Biochemist: The target is a bacterial DUF4352 domain-containing protein: MAGLLTLAAAFTISGCATGYTPKNAPPSFACVAEANLEKIVCPEAELTEFSCSFKRYEGVDTLHFKVGLKNKSNKDQRYRVHIFLDNGKAVGGLIPDLIKKGLVKPGQTATFVYPVMDMPMQPKSVILRVSALTD

The starting minibinder is: MKFKENVATITKKIDGKILRASVMEDEDGKGNQTYFIQVRELDKDGKKWKILKEKDLYEPLTEEEAIEIAEEMIDKV

The predicted pose of the binder on its target:
């Protein structure tokens, strides 16, 4: 691997943080190596969870992003999430979404899980944006 | 499960730079569908994207109009 180094040495990047597929991934894993994650999170939120898994969606295994946010402000909040992947795919939405009850109250945490259509592999880089809606 | 997706991606090579605009579904706090556009440049190593411009589109609500705006944005960076 190397020759002889290649297999083992290639995994010095955060312990197999690259190359995960449904066959070899743990149940939950870092979505991307820290150096390849850009986070743009509004001051009203603290990012408490950003992790990935492969789960079935519409009959196939695909990447899911789990996003958890804590409300750091003194007002009820609804957040808007955008996640852009290096291959041009993107997912996102509101937390809480508009179908569900309530807003995120000060000090509370809320979580949402986003499937990415046809994504049977870990992304190479990610941009995560979180902004607050002031309604 | 309700979530928003990218509806168009425009990639161009301009003056030796690789640029990409994403046109993403979005929504306001009242449930109206809107669009969000992000224009990015690929770094020289081909590994990371740097954000150049972003725009919320609250008024032109057709997908075709949003794509046209993204084309203009990517051409002007």

Structural biologist: All structures and effects on binding here are computed predictions, not measurements.

Biochemist: What does E27R/K30L/Q38H/E54T do to the binder?

Structural biologist: Originally, E27 rests on target L94, K30 grazes target L98, Q38 meets target F84, and E54 forms a salt bridge with target R129. The mutant ranks far lower. It has no reliable pose, so the cause stays unclear.

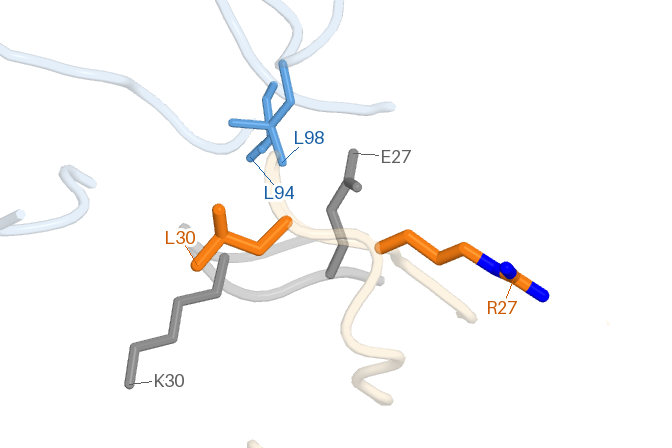
E27R/K30L overlaid on the earlier pose near target L94 and L98, with old side chains gray, new ones orange and target residues blue. Here and below, any dashes link polar atoms that lie close in one sampled model; the text counts only contacts that most of the models share.

Biochemist: How about F36W/D56Y?

Structural biologist: Binder F36 lies against target H82, F84 and R129, and D56 pairs with target R80. The modelled interface deteriorates sharply. Tryptophan keeps the same neighbours, while tyrosine hydrogen-bonds to R80. Added bulk or the lost charge pairing may be responsible.

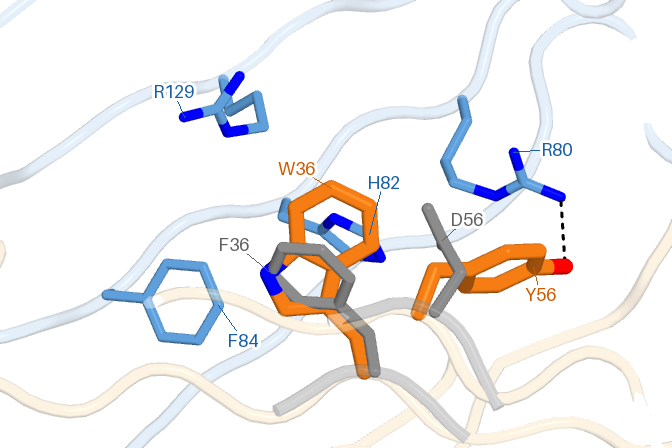
F36W/D56Y beside target R80, H82, F84 and R129.

Biochemist: And K2W/K4M/Q38M/K48Y?

Structural biologist: Binder K2 and Q38 touch target I99 and F84 respectively; K4 and K48 bond to the target backbone at G92 and A35. This set is predicted to impair binding greatly. Both methionines add packing and tyrosine reaches target N36, but tryptophan leaves I99. Removing three lysines also changes the charge, so no single cause stands out.

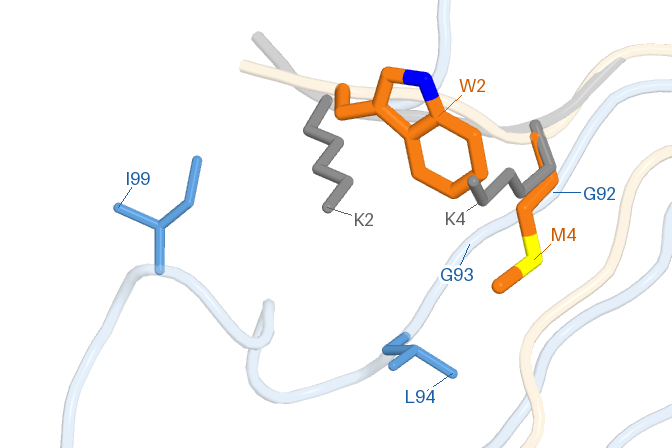
K2W/K4M near target G92, G93, L94 and I99.

Biochemist: What happens with T9S/R20K?

Structural biologist: Binder T9 and R20 hydrogen-bond to the target backbone at G88 and D86 respectively. The ranking is about the same, so the start remains the running best. Both new residues touch G88 without making those bonds, which may be dispensable or offset by new ones from binder N6 and R40.

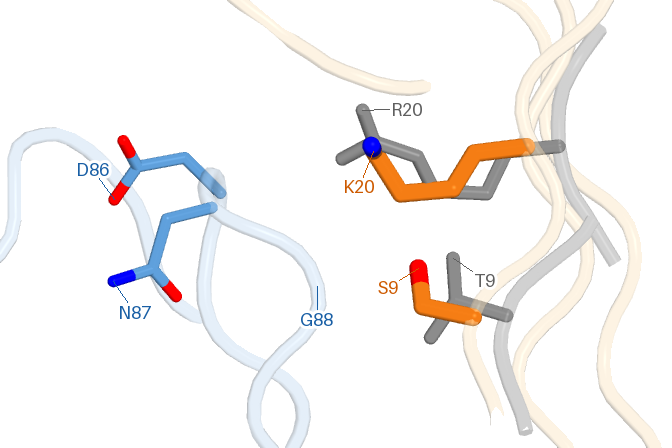
T9S/R20K beside target D86, N87 and G88.

Biochemist: What about E27F/W49Y?

Structural biologist: Binder E27 contacts target L94, while W49 leans on target D86 and bonds to its backbone. The pair ranks much lower. Phenylalanine shifts to target L98, and tyrosine keeps D86 while adding target L85 and I127. These contacts don't readily explain the drop.

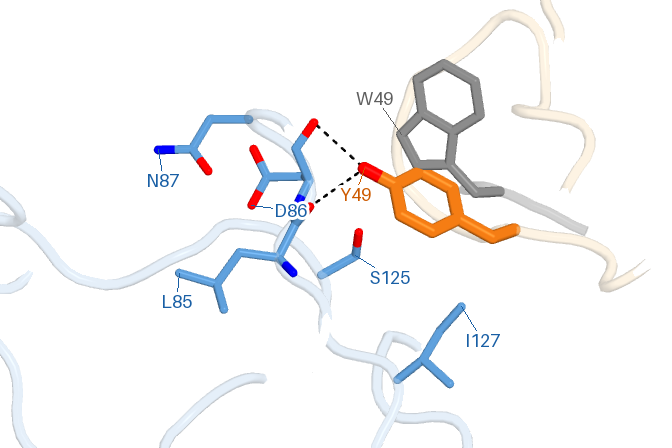
W49Y among target L85, D86 and I127.

Biochemist: How does F36W/R40Y fare?

Structural biologist: Both original residues touch target F84, with F36 also meeting target H82 and R129. Predicted binding is strongly impaired. Tryptophan retains those partners, but tyrosine only skims target F84 and G88. Both mutants carrying F36W rank lower, hinting at a size limit, though neither isolates it.

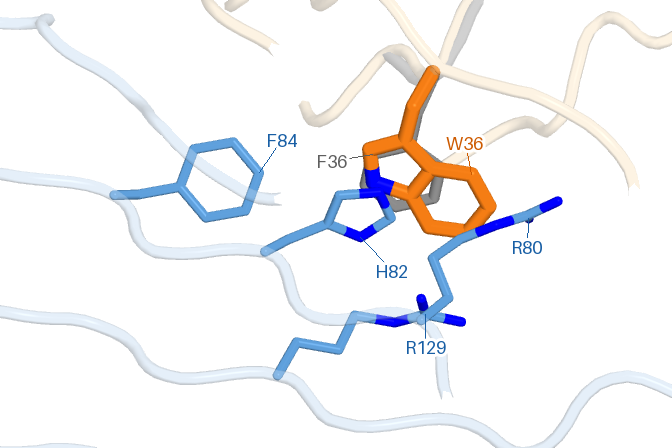
F36W against target R80, H82, F84 and R129.

Biochemist: And F3P/S22I?

Structural biologist: Binder F3, in a loop, contacts target Y57, Y114 and P115; S22, on the second strand, touches target F84. The modelled interface improves, making this the running best. Proline sits against target V91 and P115, and isoleucine spans target F84 and G88. Proline may steady the loop, and isoleucine plausibly suits both a strand and an aromatic neighbour, but their contributions can't be separated.

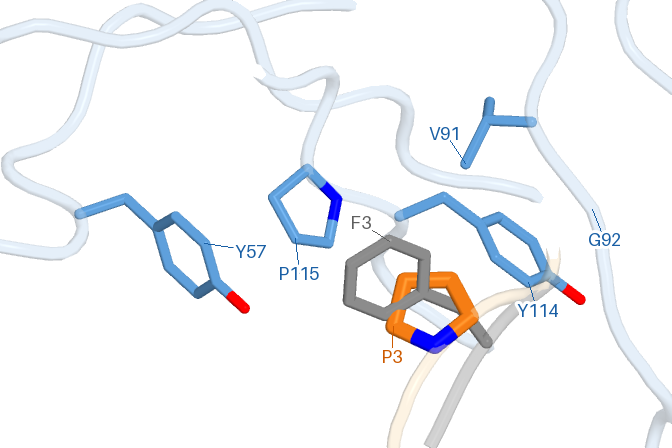
F3P near target Y57, V91, Y114 and P115.

Biochemist: What does adding E5Q/T11R/R20M/K50N do?

Structural biologist: Binder E5 brushes target A90, V91 and M117, R20 bonds to the backbone of target D86, and T11 and K50 lack lasting contacts. The set is predicted to improve binding and is carried forward. Arginine now bonds to the backbone of target N87, and methionine rests on target G88. Either could help, though so could the charge changes at binder positions 5 and 50, whose contacts stay as before.

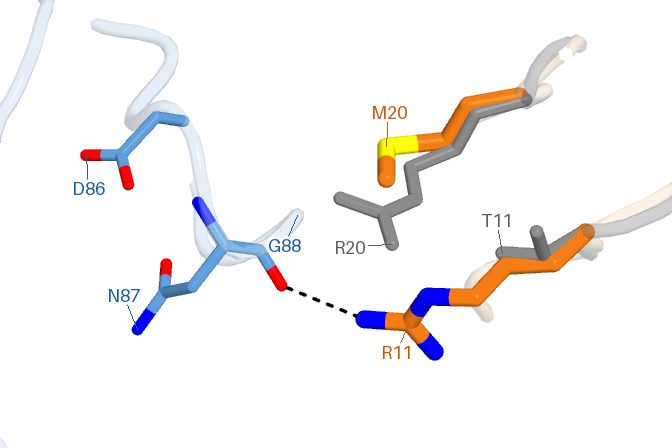
T11R/R20M beside target D86, N87 and G88.

Biochemist: What about P3F/I22Q?

Structural biologist: Binder P3 touches target V91 and P115, and I22 covers target F84 and G88. This ranks far below the running best. Phenylalanine regains target Y57 and glutamine bonds to the G88 backbone, but binder N6 and R40 lose contacts. That supports a role for the proline, the isoleucine or both.

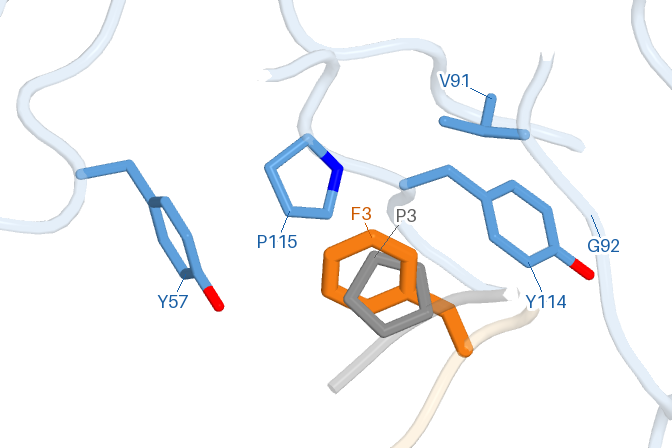
P3F near target Y57, V91 and P115.

Biochemist: And M1L/R11I/D26H/E27A?

Structural biologist: Binder M1, R11 and E27 contact target I99, N87 and L94 respectively. Binder D26 forms a salt bridge with target R80 and a hydrogen bond with target H82. The modelled interface deteriorates markedly. Histidine bonds to R80 but loses the salt bridge and the H82 bond. Isoleucine abandons N87, leucine only grazes I99, and alanine keeps L94. The lost polar interactions are plausible causes.

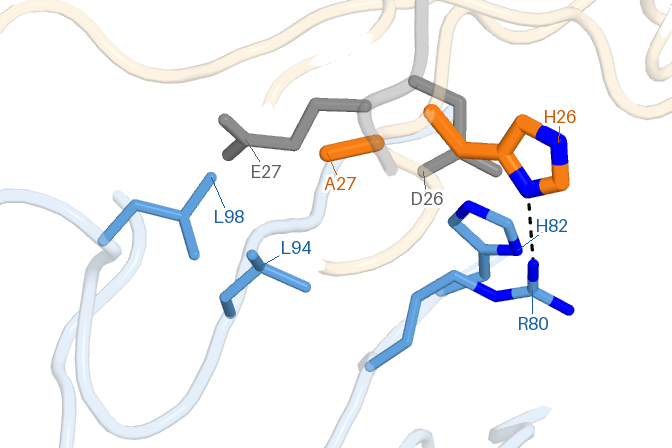
D26H/E27A with target R80, H82, L94 and L98.

Biochemist: What comes of F36L/E54K?

Structural biologist: Binder F36 sits against target H82 and F84, while E54 pairs with target R129. The mutant ranks far lower and cannot be placed reliably. Leucine removes an aromatic ring, and lysine might repel R129.

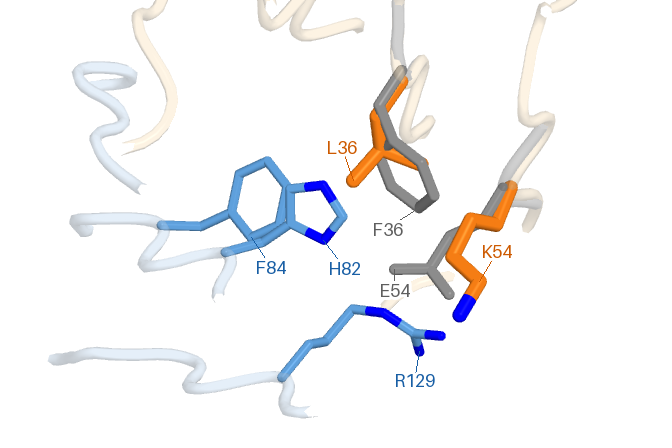
F36L/E54K overlaid on the earlier pose near target H82, F84 and R129.

Biochemist: How about F36Y/R40W/E54N/Y58Q?

Structural biologist: Besides those F36 and E54 contacts, binder R40 bonds to the target backbone at L85 and D86, and Y58 bonds to target R80. The combination is predicted to impair binding severely. The new tyrosine bonds to target R129, and tryptophan trades backbone bonds for packing. Asparagine disengages, glutamine scarcely reaches R80, and binder W49 loses its D86 bond. The added packing may not repay this disruption.

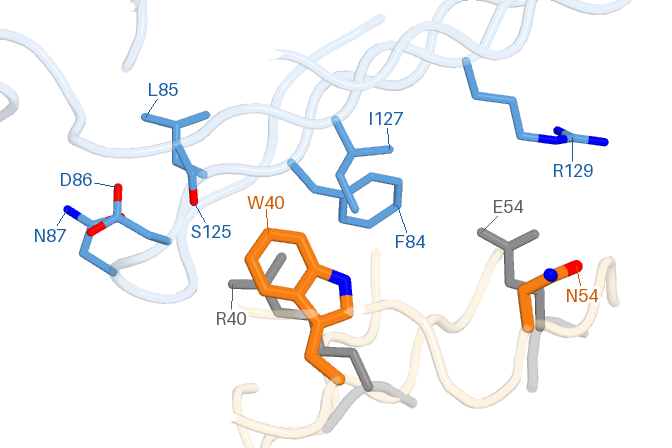
R40W/E54N among target F84, L85, D86, I127 and R129.

Biochemist: And M24L/I51V?

Structural biologist: Binder M24 nestles among target H82, F84, A90, V91 and G92, and I51 touches target I127. Predicted binding is essentially unchanged, and the running best stays. Leucine keeps all but G92, while valine draws back from I127, suggesting that slightly shorter hydrophobic side chains suffice.

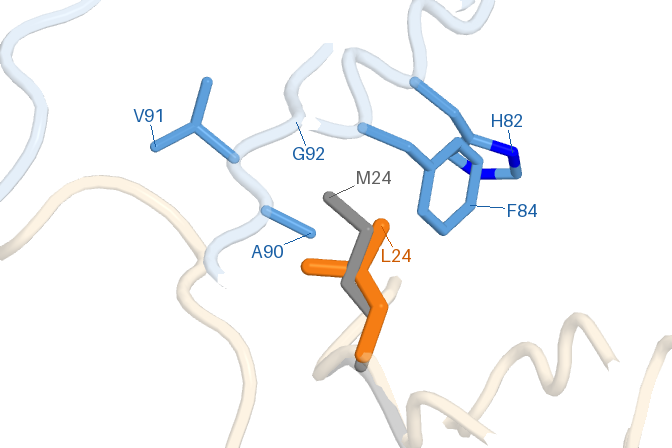
M24L among target H82, F84, A90, V91 and G92.

Biochemist: What does E27T/Q38N do?

Structural biologist: Binder E27 lies on target L94, and Q38 on target F84. The mutant ranks lower, though not drastically. Both contacts persist, but binder R40 loses its bond to target D86. The shorter side chains may fit less well, or the lost charge may matter.

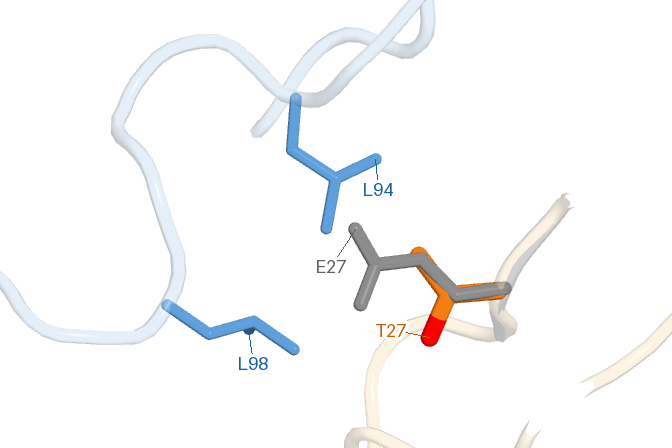
E27T beside target L94 and L98.

Biochemist: What about M24L/G29L?

Structural biologist: Binder M24 occupies the patch around target F84 and A90, while G29, in a loop, skims target L98 and L133. The modelled interface holds about level, so neither replacement is kept. Binder L24 again misses target G92, and L29 reaches target L133 and D135. Binder D56 and Y58 lose their bonds to target R80, perhaps cancelling any gain.

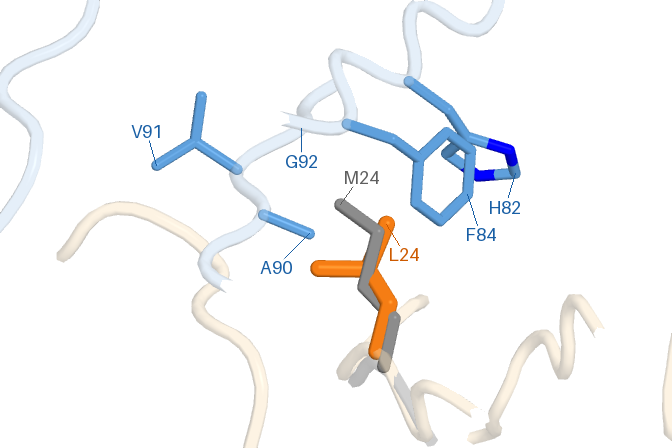
M24L facing target H82, F84, A90, V91 and G92.

Biochemist: How does I22Y/D26Q/F36L/W49R fare?

Structural biologist: Binder I22 and F36 share target F84, D26 engages target R80 and H82, and W49 holds target D86. It ranks far lower, with no trustworthy pose. Altering the hydrophobic patch while removing a salt bridge probably disturbs too much.

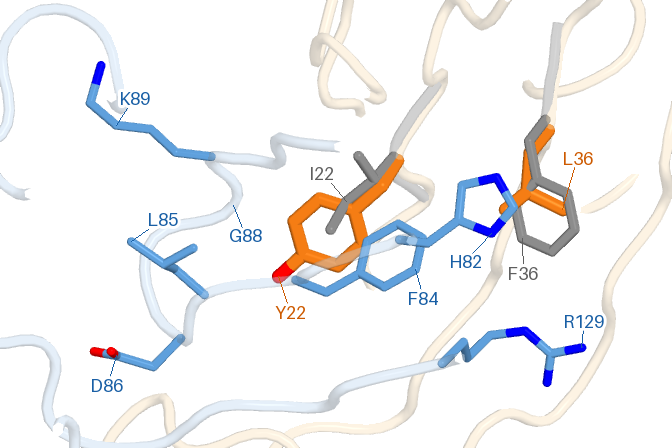
I22Y/F36L overlaid on the earlier pose near target H82, F84 and G88.

Biochemist: And Q5Y/N6Q/R40Q/E54V?

Structural biologist: Binder Q5 brushes target A90, V91 and M117, and N6 bonds to the A90 backbone. Binder R40 bonds to target L85 and D86, and E54 pairs with target R129. The ranking hardly moves, and the running best stands. Tyrosine packs against target V91, V116 and M117 and bonds to target P115, while binder Q6 keeps the A90 bonds. The R40 bonds and E54 salt bridge vanish, so they seem either dispensable or compensated.

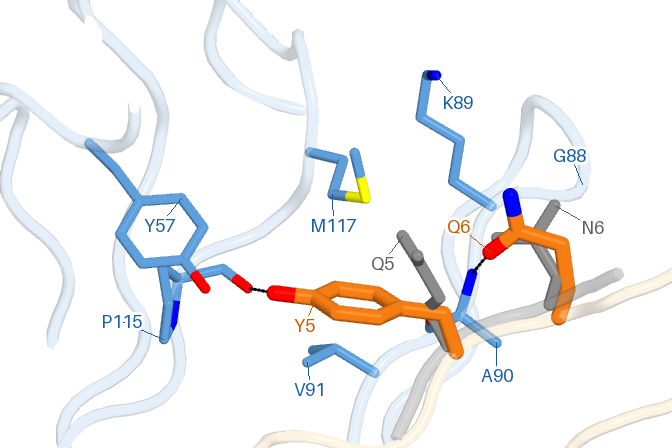
Q5Y/N6Q near target K89, A90, V91, P115 and M117.

Biochemist: Which design is best overall?

Structural biologist: The one carrying F3P/E5Q/T11R/R20M/S22I/K50N, which ranks far higher than the start and has a confidently predicted interface: MKPKQNVATIRKKIDGKILMAIVMEDEDGKGNQTYFIQVRELDKDGKKWNILKEKDLYEPLTEEEAIEIAEEMIDKV

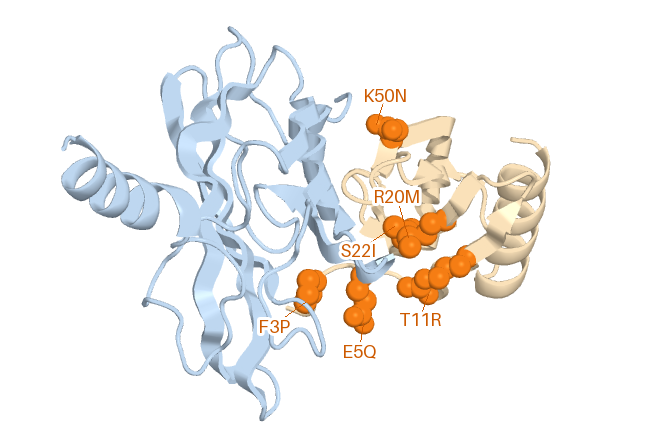
The final complex, with the target pale blue, the binder pale orange and side chains that differ from the start as orange spheres.

Biochemist: What does this target want from a binder?

Structural biologist: The predictions favor hydrophobic cover around target H82 and F84, using isoleucine at binder position 22, methionine or leucine at 24, and phenylalanine at 36. Beside that patch, they favor binder D26 pairing with target R80, and keeping binder E27, Q38 and W49.

Binder positions 4 and 6 pair backbone to backbone with target G92 and A90. The preferred combinations also place binder P3 against target V91 and P115, and binder R11 and M20 at target N87 and G88.

Mutants that replace binder F36, remove the charge of D26, put large aromatics at 40 or place lysine opposite target R129 all rank far lower, so those choices look best avoided. Because the replacements come in groups, these preferences remain inferences, and extra contacts alone do not ensure better predicted binding.